Designing a helical binder for a Verrucomicrobiota SH3 domain-containing protein

A tryptophan on a loop, with its broad, flat ring, marks the binding site on this SH3 domain-containing protein from Verrucomicrobiota. Around it lie more aromatic rings, several aspartates and a pair of neighbouring arginines. All structures and binding outcomes here are computed, not measured in the lab.

Target: MKNRRYTANSDYTVVDRSPLQLVPGDVVTLGPEDQSWPGWVWVTSADRRGSYVPAEVIEARGEEGTAVVRQAFSARDLSVTRGESVEALREVRGWLWCRNAAGEEGWLPEFVLGAG

Starting binder: GEEEEEEEKLEKQDRLVHQFERKVALFYHSMLLAREADEEEKEEYIEEAEEELEELEELLEEWVEEELDEEIYEELLEIYLDLVEEFEEFVEEN

The two are predicted to dock like this:
């Protein structure tokens, strides 16, 4: 994967302080698609915790409104201040998985970094 | 029972937290657009940002009405108040 360094154009603050973690093989219940970020879908885990996840992370079963997780996923977001430098490691449907100078990792919307 | 009721609160809390998160992201986006816009477009983006703040307030009201976790409420309220302050400062400058 090709990493790219960005300077944040906007502040962003983490809201979800107990983000969902998923591993391959987990079974989740499907909810609605994110109306603001197409391609992210609501899921609820067996222990009734929820998050939006990229459609690529799951394989829908269709029949019972369930899906199986295909790849590990963390819903952790990252806080940034405008002007802060971060490294983007992955890009998924309008969000970037980034790492800050302190080594913390998490999602940021593309607009925050001027990507896309 | 009591265990099932707690699980329902956890689901509701996660759903409201992520609705809040999306509105926070959209607020920051509208503010970014307002900052970059010319005078005619700036007012439209300010109105959008204000609408996001109103929806955040509604989510906070729902949180209280549903008697959800107070510690998380305080965290969400702090975020909301910080955004209001940022919004008010921006409007005063423009």
């Amino acid at each position: 994967m090709k990493n790219r360094r960005y300077t944040a154009n906007s502040d962003y603050t983490v809201v979800d302080r107990s983000p969902l973690q998923l591993v391959p093989g987990d079974v989740v219940t499907l909810g609605p698609e994110d109306q603001s970020w197409p391609g992210w879908v609501w899921v609820t885990s067996a222990d009734r915790r929820g998050s939006y996840v990229p459609a690529e992370v799951i394989e829908a079963r269709g029949e019972e409104g369930t899906a199986v997780v295909r790849q590990a996923f963390s819903a952790r977001d990252l806080s940034v201040t405008r002007g802060e430098s971060v490294e983007a490691l992955r890009e998924v449907r309008g969000w970037l998985w980034c790492r800050n100078a302190a080594g913390e990792e998490g999602w940021l919307p593309e607009f925050v970094l001027g990507a896309g | 029972g009591e265990e099932e009721e707690e699980e329902e609160k956890l689901e509701k809390q996660d759903r409201l937290v992520h609705q809040f998160e999306r509105k926070v992201a959209l607020f920051y986006h509208s503010m970014l657009l307002a900052r970059e816009a010319d005078e005619e477009e700036k007012e439209e983006y300010i109105e959008e940002a204000e609408e996001e703040l109103e929806e955040l307030e509604e989510l906070l009201e729902e949180w209280v009405e549903e008697e959800l976790d107070e510690e998380i409420y305080e965290e969400l309220l702090e975020i909301y108040l910080d955004l209001v302050e940022e919004f008010e400062e921006f409007v005063e400058e423009n």

The 94-residue binder meets the target mainly through helix 1, with helix 3 alongside. Changes are always to the binder, and each mutant is compared with the parent, the best design so far.

Tell me if E7L, H18K and I79V compromise binding. Prediction: They don't; they strengthen it. On helix 1, L7 rests against target R48 as the glutamate did. K18 keeps the histidine's contacts with target W42, S51 and Y52, and turns a hydrogen bond to target D16 into a salt bridge. V79, on helix 3, loosens its hold on target T13 and V15. The new charge pair plausibly helps, though no change is tested alone. This mutant becomes the parent.

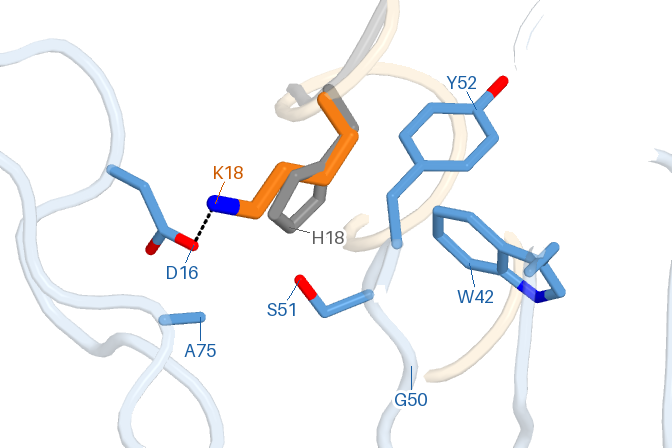
H18K near target D16, W42, S51 and Y52, with the old side chain gray, the new one orange and target residues blue. These views use one predicted model apiece and draw its polar contacts as dashes; the text goes by what most predictions agree on, which may be fewer bonds.

Relative to the parent, is the mutant with E8Y, F20A, V24L and V79I a tighter or a looser binder? Prediction: Neither; affinity is about the same. A20 gives up most of the ring's contact with target V15, while I79 settles against that valine and L24 extends to target Y12. Y8 stays marginal. The hydrophobic gains and losses may cancel, and the parent stands.

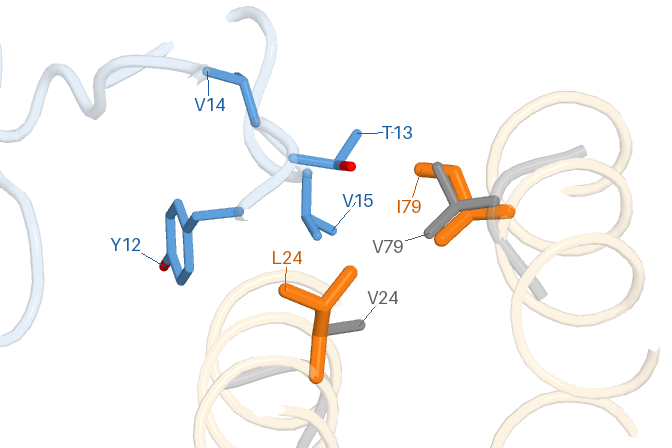
V24L and V79I beside target Y12, T13, V14 and V15.

Do E4D, L7E, E21W and L76N impair binding? Prediction: Yes, severely. The shorter D4 loses the salt bridge to target R48, and E7 only grazes that arginine. W21 moves from target V15 to T13 and V14, while N76 on helix 3 has no lasting contact. A bulky ring may fit poorly against this loop. The changes are dropped.

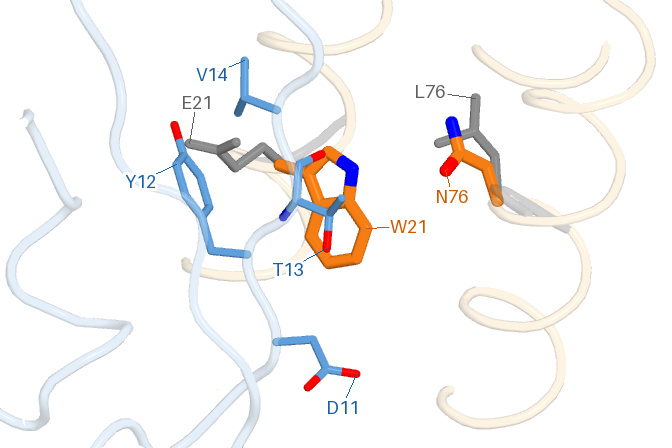
E21W and L76N, with the two binders overlaid, near target D11, Y12, T13 and V14.

Tell me if R15Y, A25G and V79A compromise binding. Prediction: Yes, binding is compromised. Y15 still lies against target W42, but G25 loses the alanine's contact with target W37, and A79 falls out of reach. Glycine also tends to destabilize helices, which may add to the cost. The parent stays.

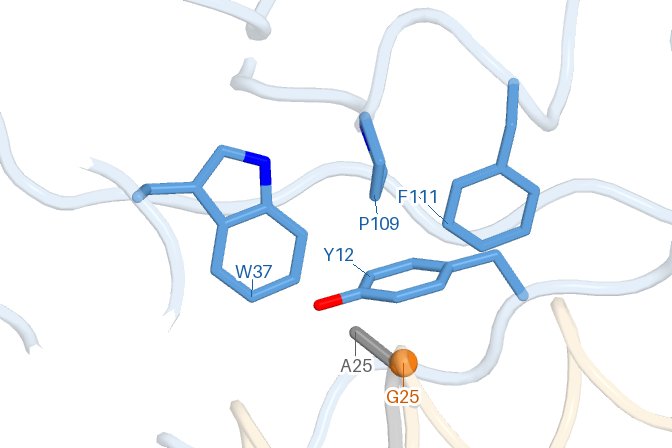
A25G near target Y12, W37, P109 and F111.

Is the mutant with R15F, R22M and E86Y tighter or looser than the parent? Prediction: Much looser. Binder R22 lies among target W37, Y52 and W95 and forms a salt bridge with target D34. M22 keeps the tryptophans but loses the tyrosine and the bridge, and the binder shifts. F15 touches target Q35 and W42, while Y86 has no steady partner. A pocket of rings with an acid at its edge probably suits arginine better. Nothing is kept.

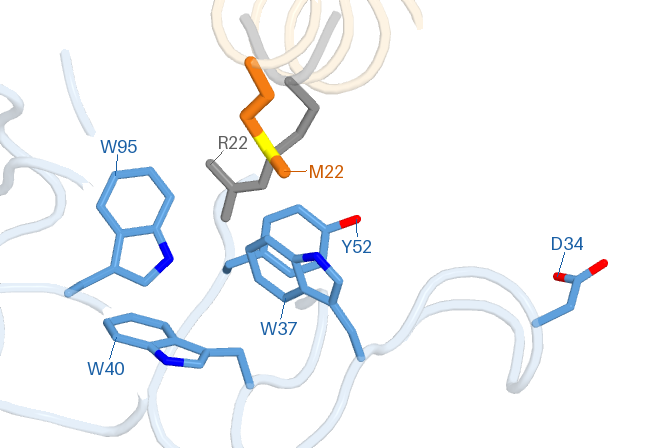
R22M among target D34, W37, Y52 and W95.

Do D14N, F20V and R22P impair binding? Prediction: Yes, drastically. The binder has no reliable placement, so new contacts cannot be read. The changes remove the charges that paired with target R49 and D34 and shrink a side chain facing target V15. Proline probably disrupts helix 1 as well. The parent remains.

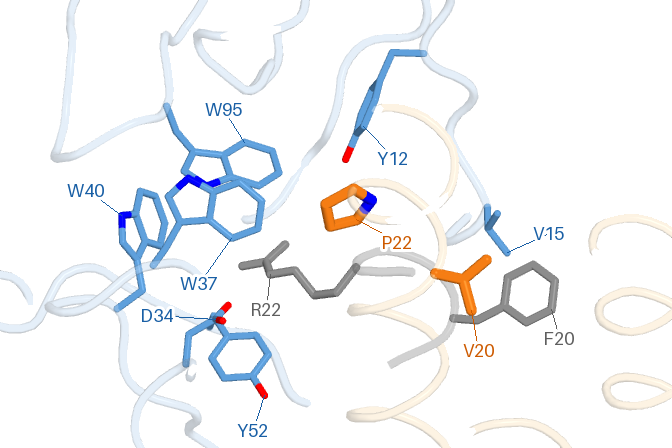
R22P and F20V with target V15, D34, W37, Y52 and W95.

Tell me if V17Y, H29Y and L76W compromise binding. Prediction: Yes, they weaken it. Y17 gains a hydrogen bond to target D77, Y29 keeps the contact with target F111, and W76 covers target V15. Meanwhile, binder F20 leaves that valine and K18 switches from target D16 to D77. The contacts do not clearly explain the decline, and the mutant is discarded.

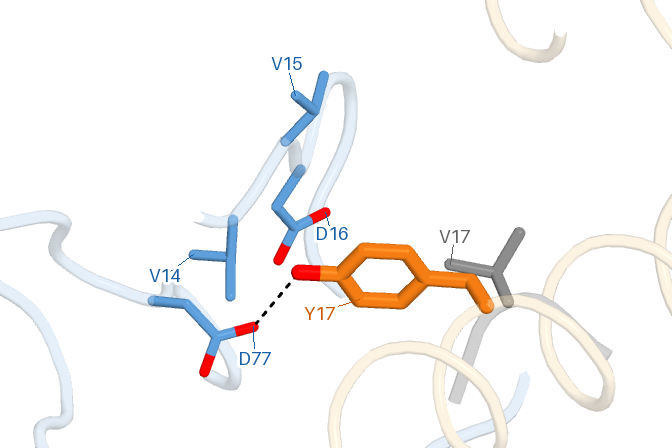
V17Y beside target V14, V15, D16 and D77.

Compared with the parent, does the mutant with E8L, K18R and R22E bind more tightly or more loosely? Prediction: Far more loosely. E22 puts a negative charge beside target D34, replacing attraction with likely repulsion, and loses target W95. R18 pairs with target D77 instead of D16, and L8 remains peripheral. The charge reversal is the likeliest cause, and the parent is unchanged.

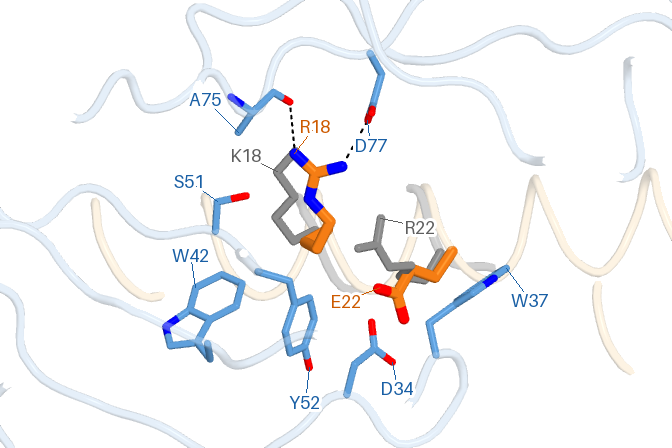
K18R and R22E near target D34, W37, W42, Y52 and D77.

Do E11D, D14N, E21R and L32Y impair binding? Prediction: Yes, greatly. Binder D11 hydrogen-bonds to target W42 and T44 but loses the bridge to target R48. N14 gives up both the bridge to target R49 and the backbone hydrogen bond to target G50. R21 finds no acidic partner, and Y32 loses target F111. Releasing both target arginines is probably costly. None of this carries forward.

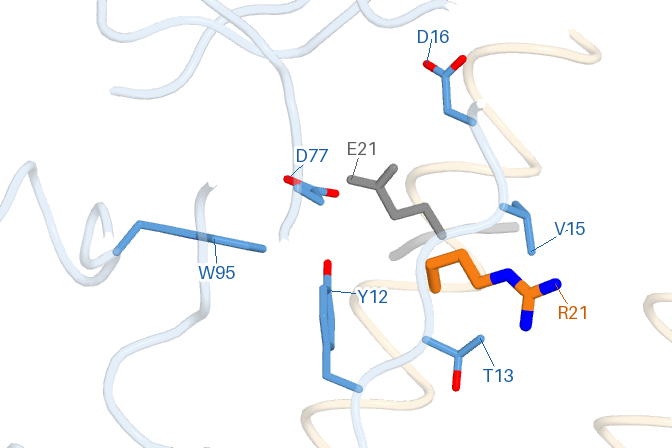
E21R near target V15, D16, D77 and W95.

Tell me if E8R, D14H, A25K and L32A compromise binding. Prediction: Yes, badly. H14 retains the hydrogen bond to target G50 but not the bridge to target R49. K25 reaches target Y12, W95 and D77, A32 loses target N9, and R8 makes no stable contact. Position 14 seems to need its charge, although the long lysine may also crowd the interface. The parent holds.

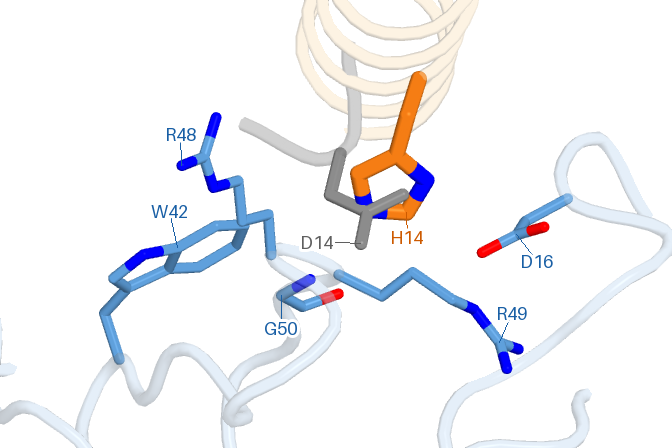
D14H beside target W42, R48, R49 and G50.

Next to the parent, is the mutant with L7Y, E11P, V17L and R22N tighter or looser? Prediction: Looser. Y7 and L17 keep their predecessors' partners. P11 loses the bridge to target R48 and may bend the helix. N22 hydrogen-bonds to target D34 and touches W37, but no longer reaches target Y52 or W95, suggesting that a short, neutral side chain only partly replaces arginine. These changes are set aside.

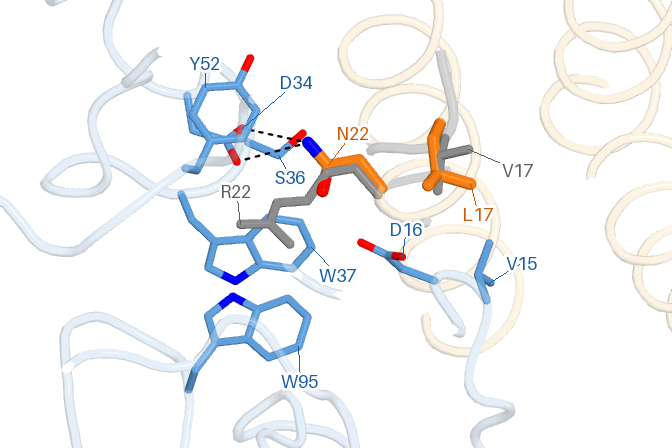
R22N and V17L near target D16, D34, W37, Y52 and W95.

Do V17I, Y28T and R35E impair binding? Prediction: No; binding is left about as it was. I17 moves from target D16 to R17. T28 keeps target F111 while losing target D11 and Y12, and E35 turns a like-charge encounter with target R82 into a salt bridge. The ring at position 28 appears dispensable, unless the new bridge offsets its loss. The parent is retained.

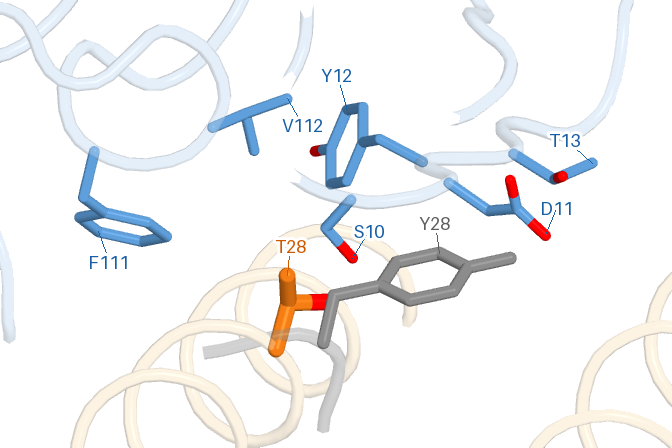
Y28T beside target D11, Y12 and F111.

Tell me if L7K, R15I, R22M and A25F compromise binding. Prediction: Yes, heavily. K7 and I15 still touch target R48 and W42, respectively. F25 leaves target W37 for a hydrophobic patch including Y12, W95 and F111, while M22 holds only target W37. The added packing apparently cannot make up for the arginine, or may itself be too bulky. The parent stays.

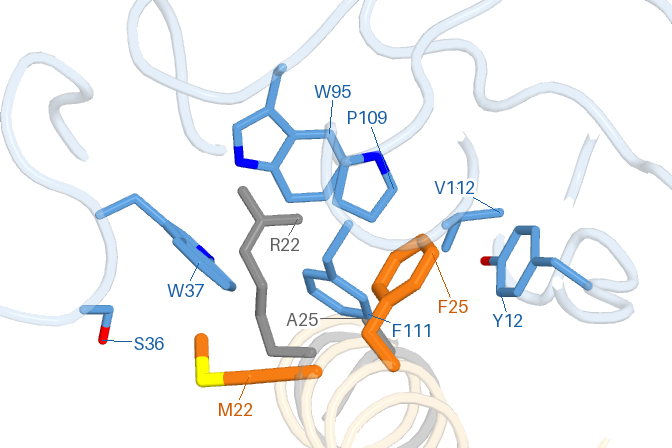
A25F and R22M among target Y12, W37, W95 and F111.

Relative to the parent, is the mutant with L7V, R22Q, E75K and E86Q tighter or looser? Prediction: Much looser. Q22, like asparagine, hydrogen-bonds to target D34 but loses target Y52 and W95. V7 stays on target R48. On helix 3, K75 bridges to target D16 and Q86 removes a like charge near target D11, yet these apparent gains seem insufficient. Nothing is adopted.

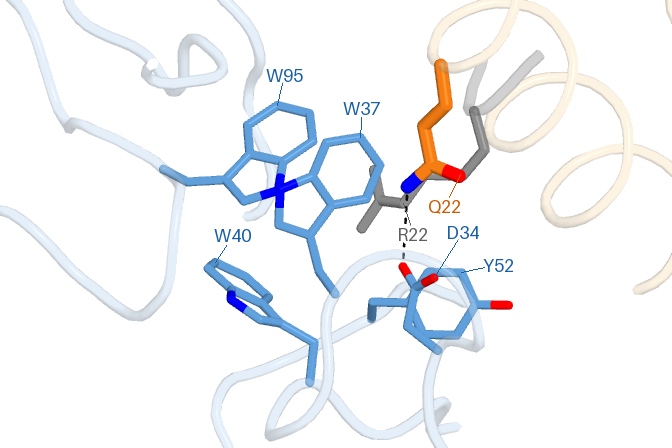
R22Q near target D34, W37, Y52 and W95.

Do L10F, D14H, K18M and E75D impair binding? Prediction: Yes, sharply. F10 lies against target R48 and R49, and D75 bridges to target R17. However, H14 and M18 give up the salt bridges to target R49 and D16, despite still touching those residues. Packing seems a poor substitute for charge pairing here, and the parent stands.

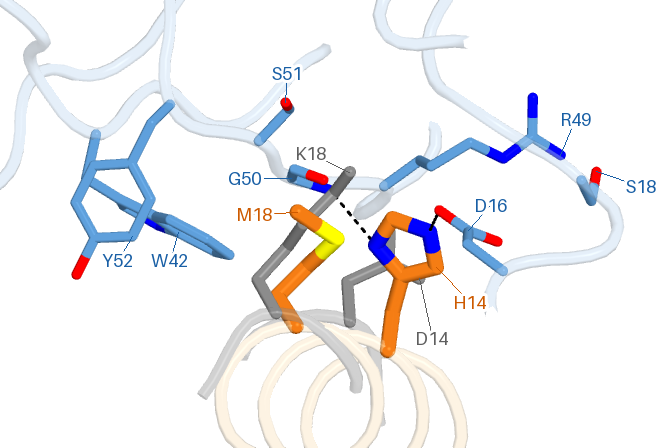
D14H and K18M beside target D16, W42, R49 and G50.

Tell me if E11Q, R15F and V79L compromise binding. Prediction: Yes, binding is weaker. Q11 trades the salt bridge with target R48 for a hydrogen bond and loses target T44. F15 stays against target W42, and L79 meets target T13. Losing the charge at either 11 or 15 could be responsible. The mutant is dropped.

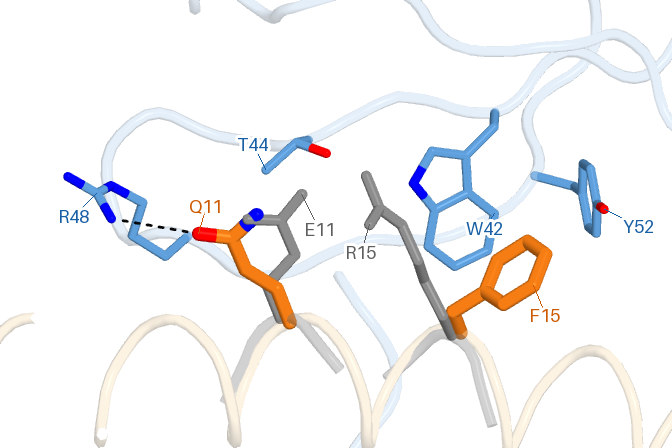
E11Q and R15F near target W42, T44 and R48.

Is the mutant with L10R, E21N, Y28V and V79I a tighter or a looser binder than the parent? Prediction: Tighter. Where E21 sat near the like charges of target D16 and D77, N21 hydrogen-bonds to D77 and to the backbone of target V15. R10 bonds to the backbone of target D47, despite the nearby positive charge of target R49. I79 rests on target T13 and V14, V28 only brushes the surface, and K18 switches to target D77. Replacing repulsion with hydrogen bonds is a plausible explanation, though the credit cannot be divided. All four changes are kept.

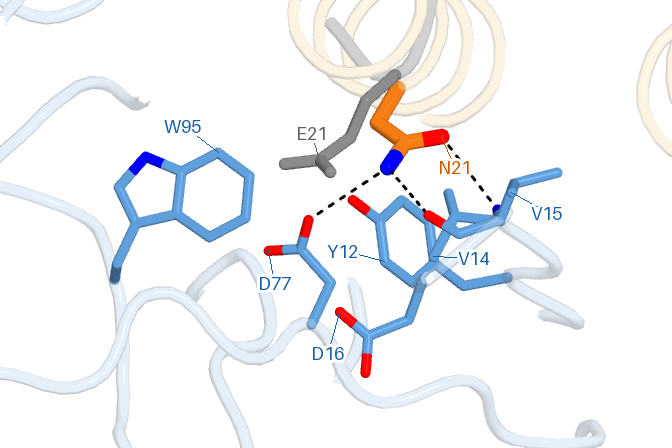
E21N beside target V14, V15, D16 and D77.

This mutant is the best design overall, with a confidently modelled interface and stronger predicted binding than the start. It carries E7L, L10R, H18K, E21N and Y28V, with isoleucine restored at 79.

Final binder: GEEEEELEKREKQDRLVKQFNRKVALFVHSMLLAREADEEEKEEYIEEAEEELEELEELLEEWVEEELDEEIYEELLEIYLDLVEEFEEFVEEN

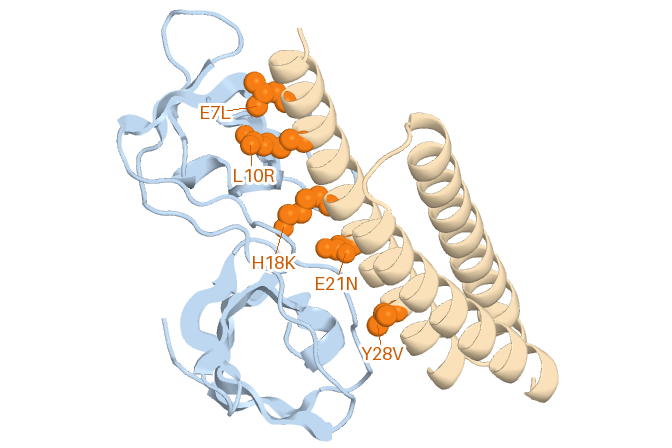
The final complex, with the target pale blue, the binder pale orange and side chains that differ from the start as orange spheres.

Because the changes come in groups, each preference is an inference. The predictions favor arginine at binder position 22, paired with target D34 among W37, Y52 and W95, and the acids E11 and D14 facing target R48 and R49. They also favor binder R15 against target W42, lysine at 18 within reach of a target aspartate, and a small, neutral hydrogen-bonding residue at 21. Alanine suits position 25 beside target W37, and modest hydrophobic side chains suit 24 and 79 along the target loop from Y12 to V15, while 28 can do without a ring. They disfavor removing the charges at 11, 14 or 22, adding bulk at 21 or 25, and placing proline or glycine within helix 1.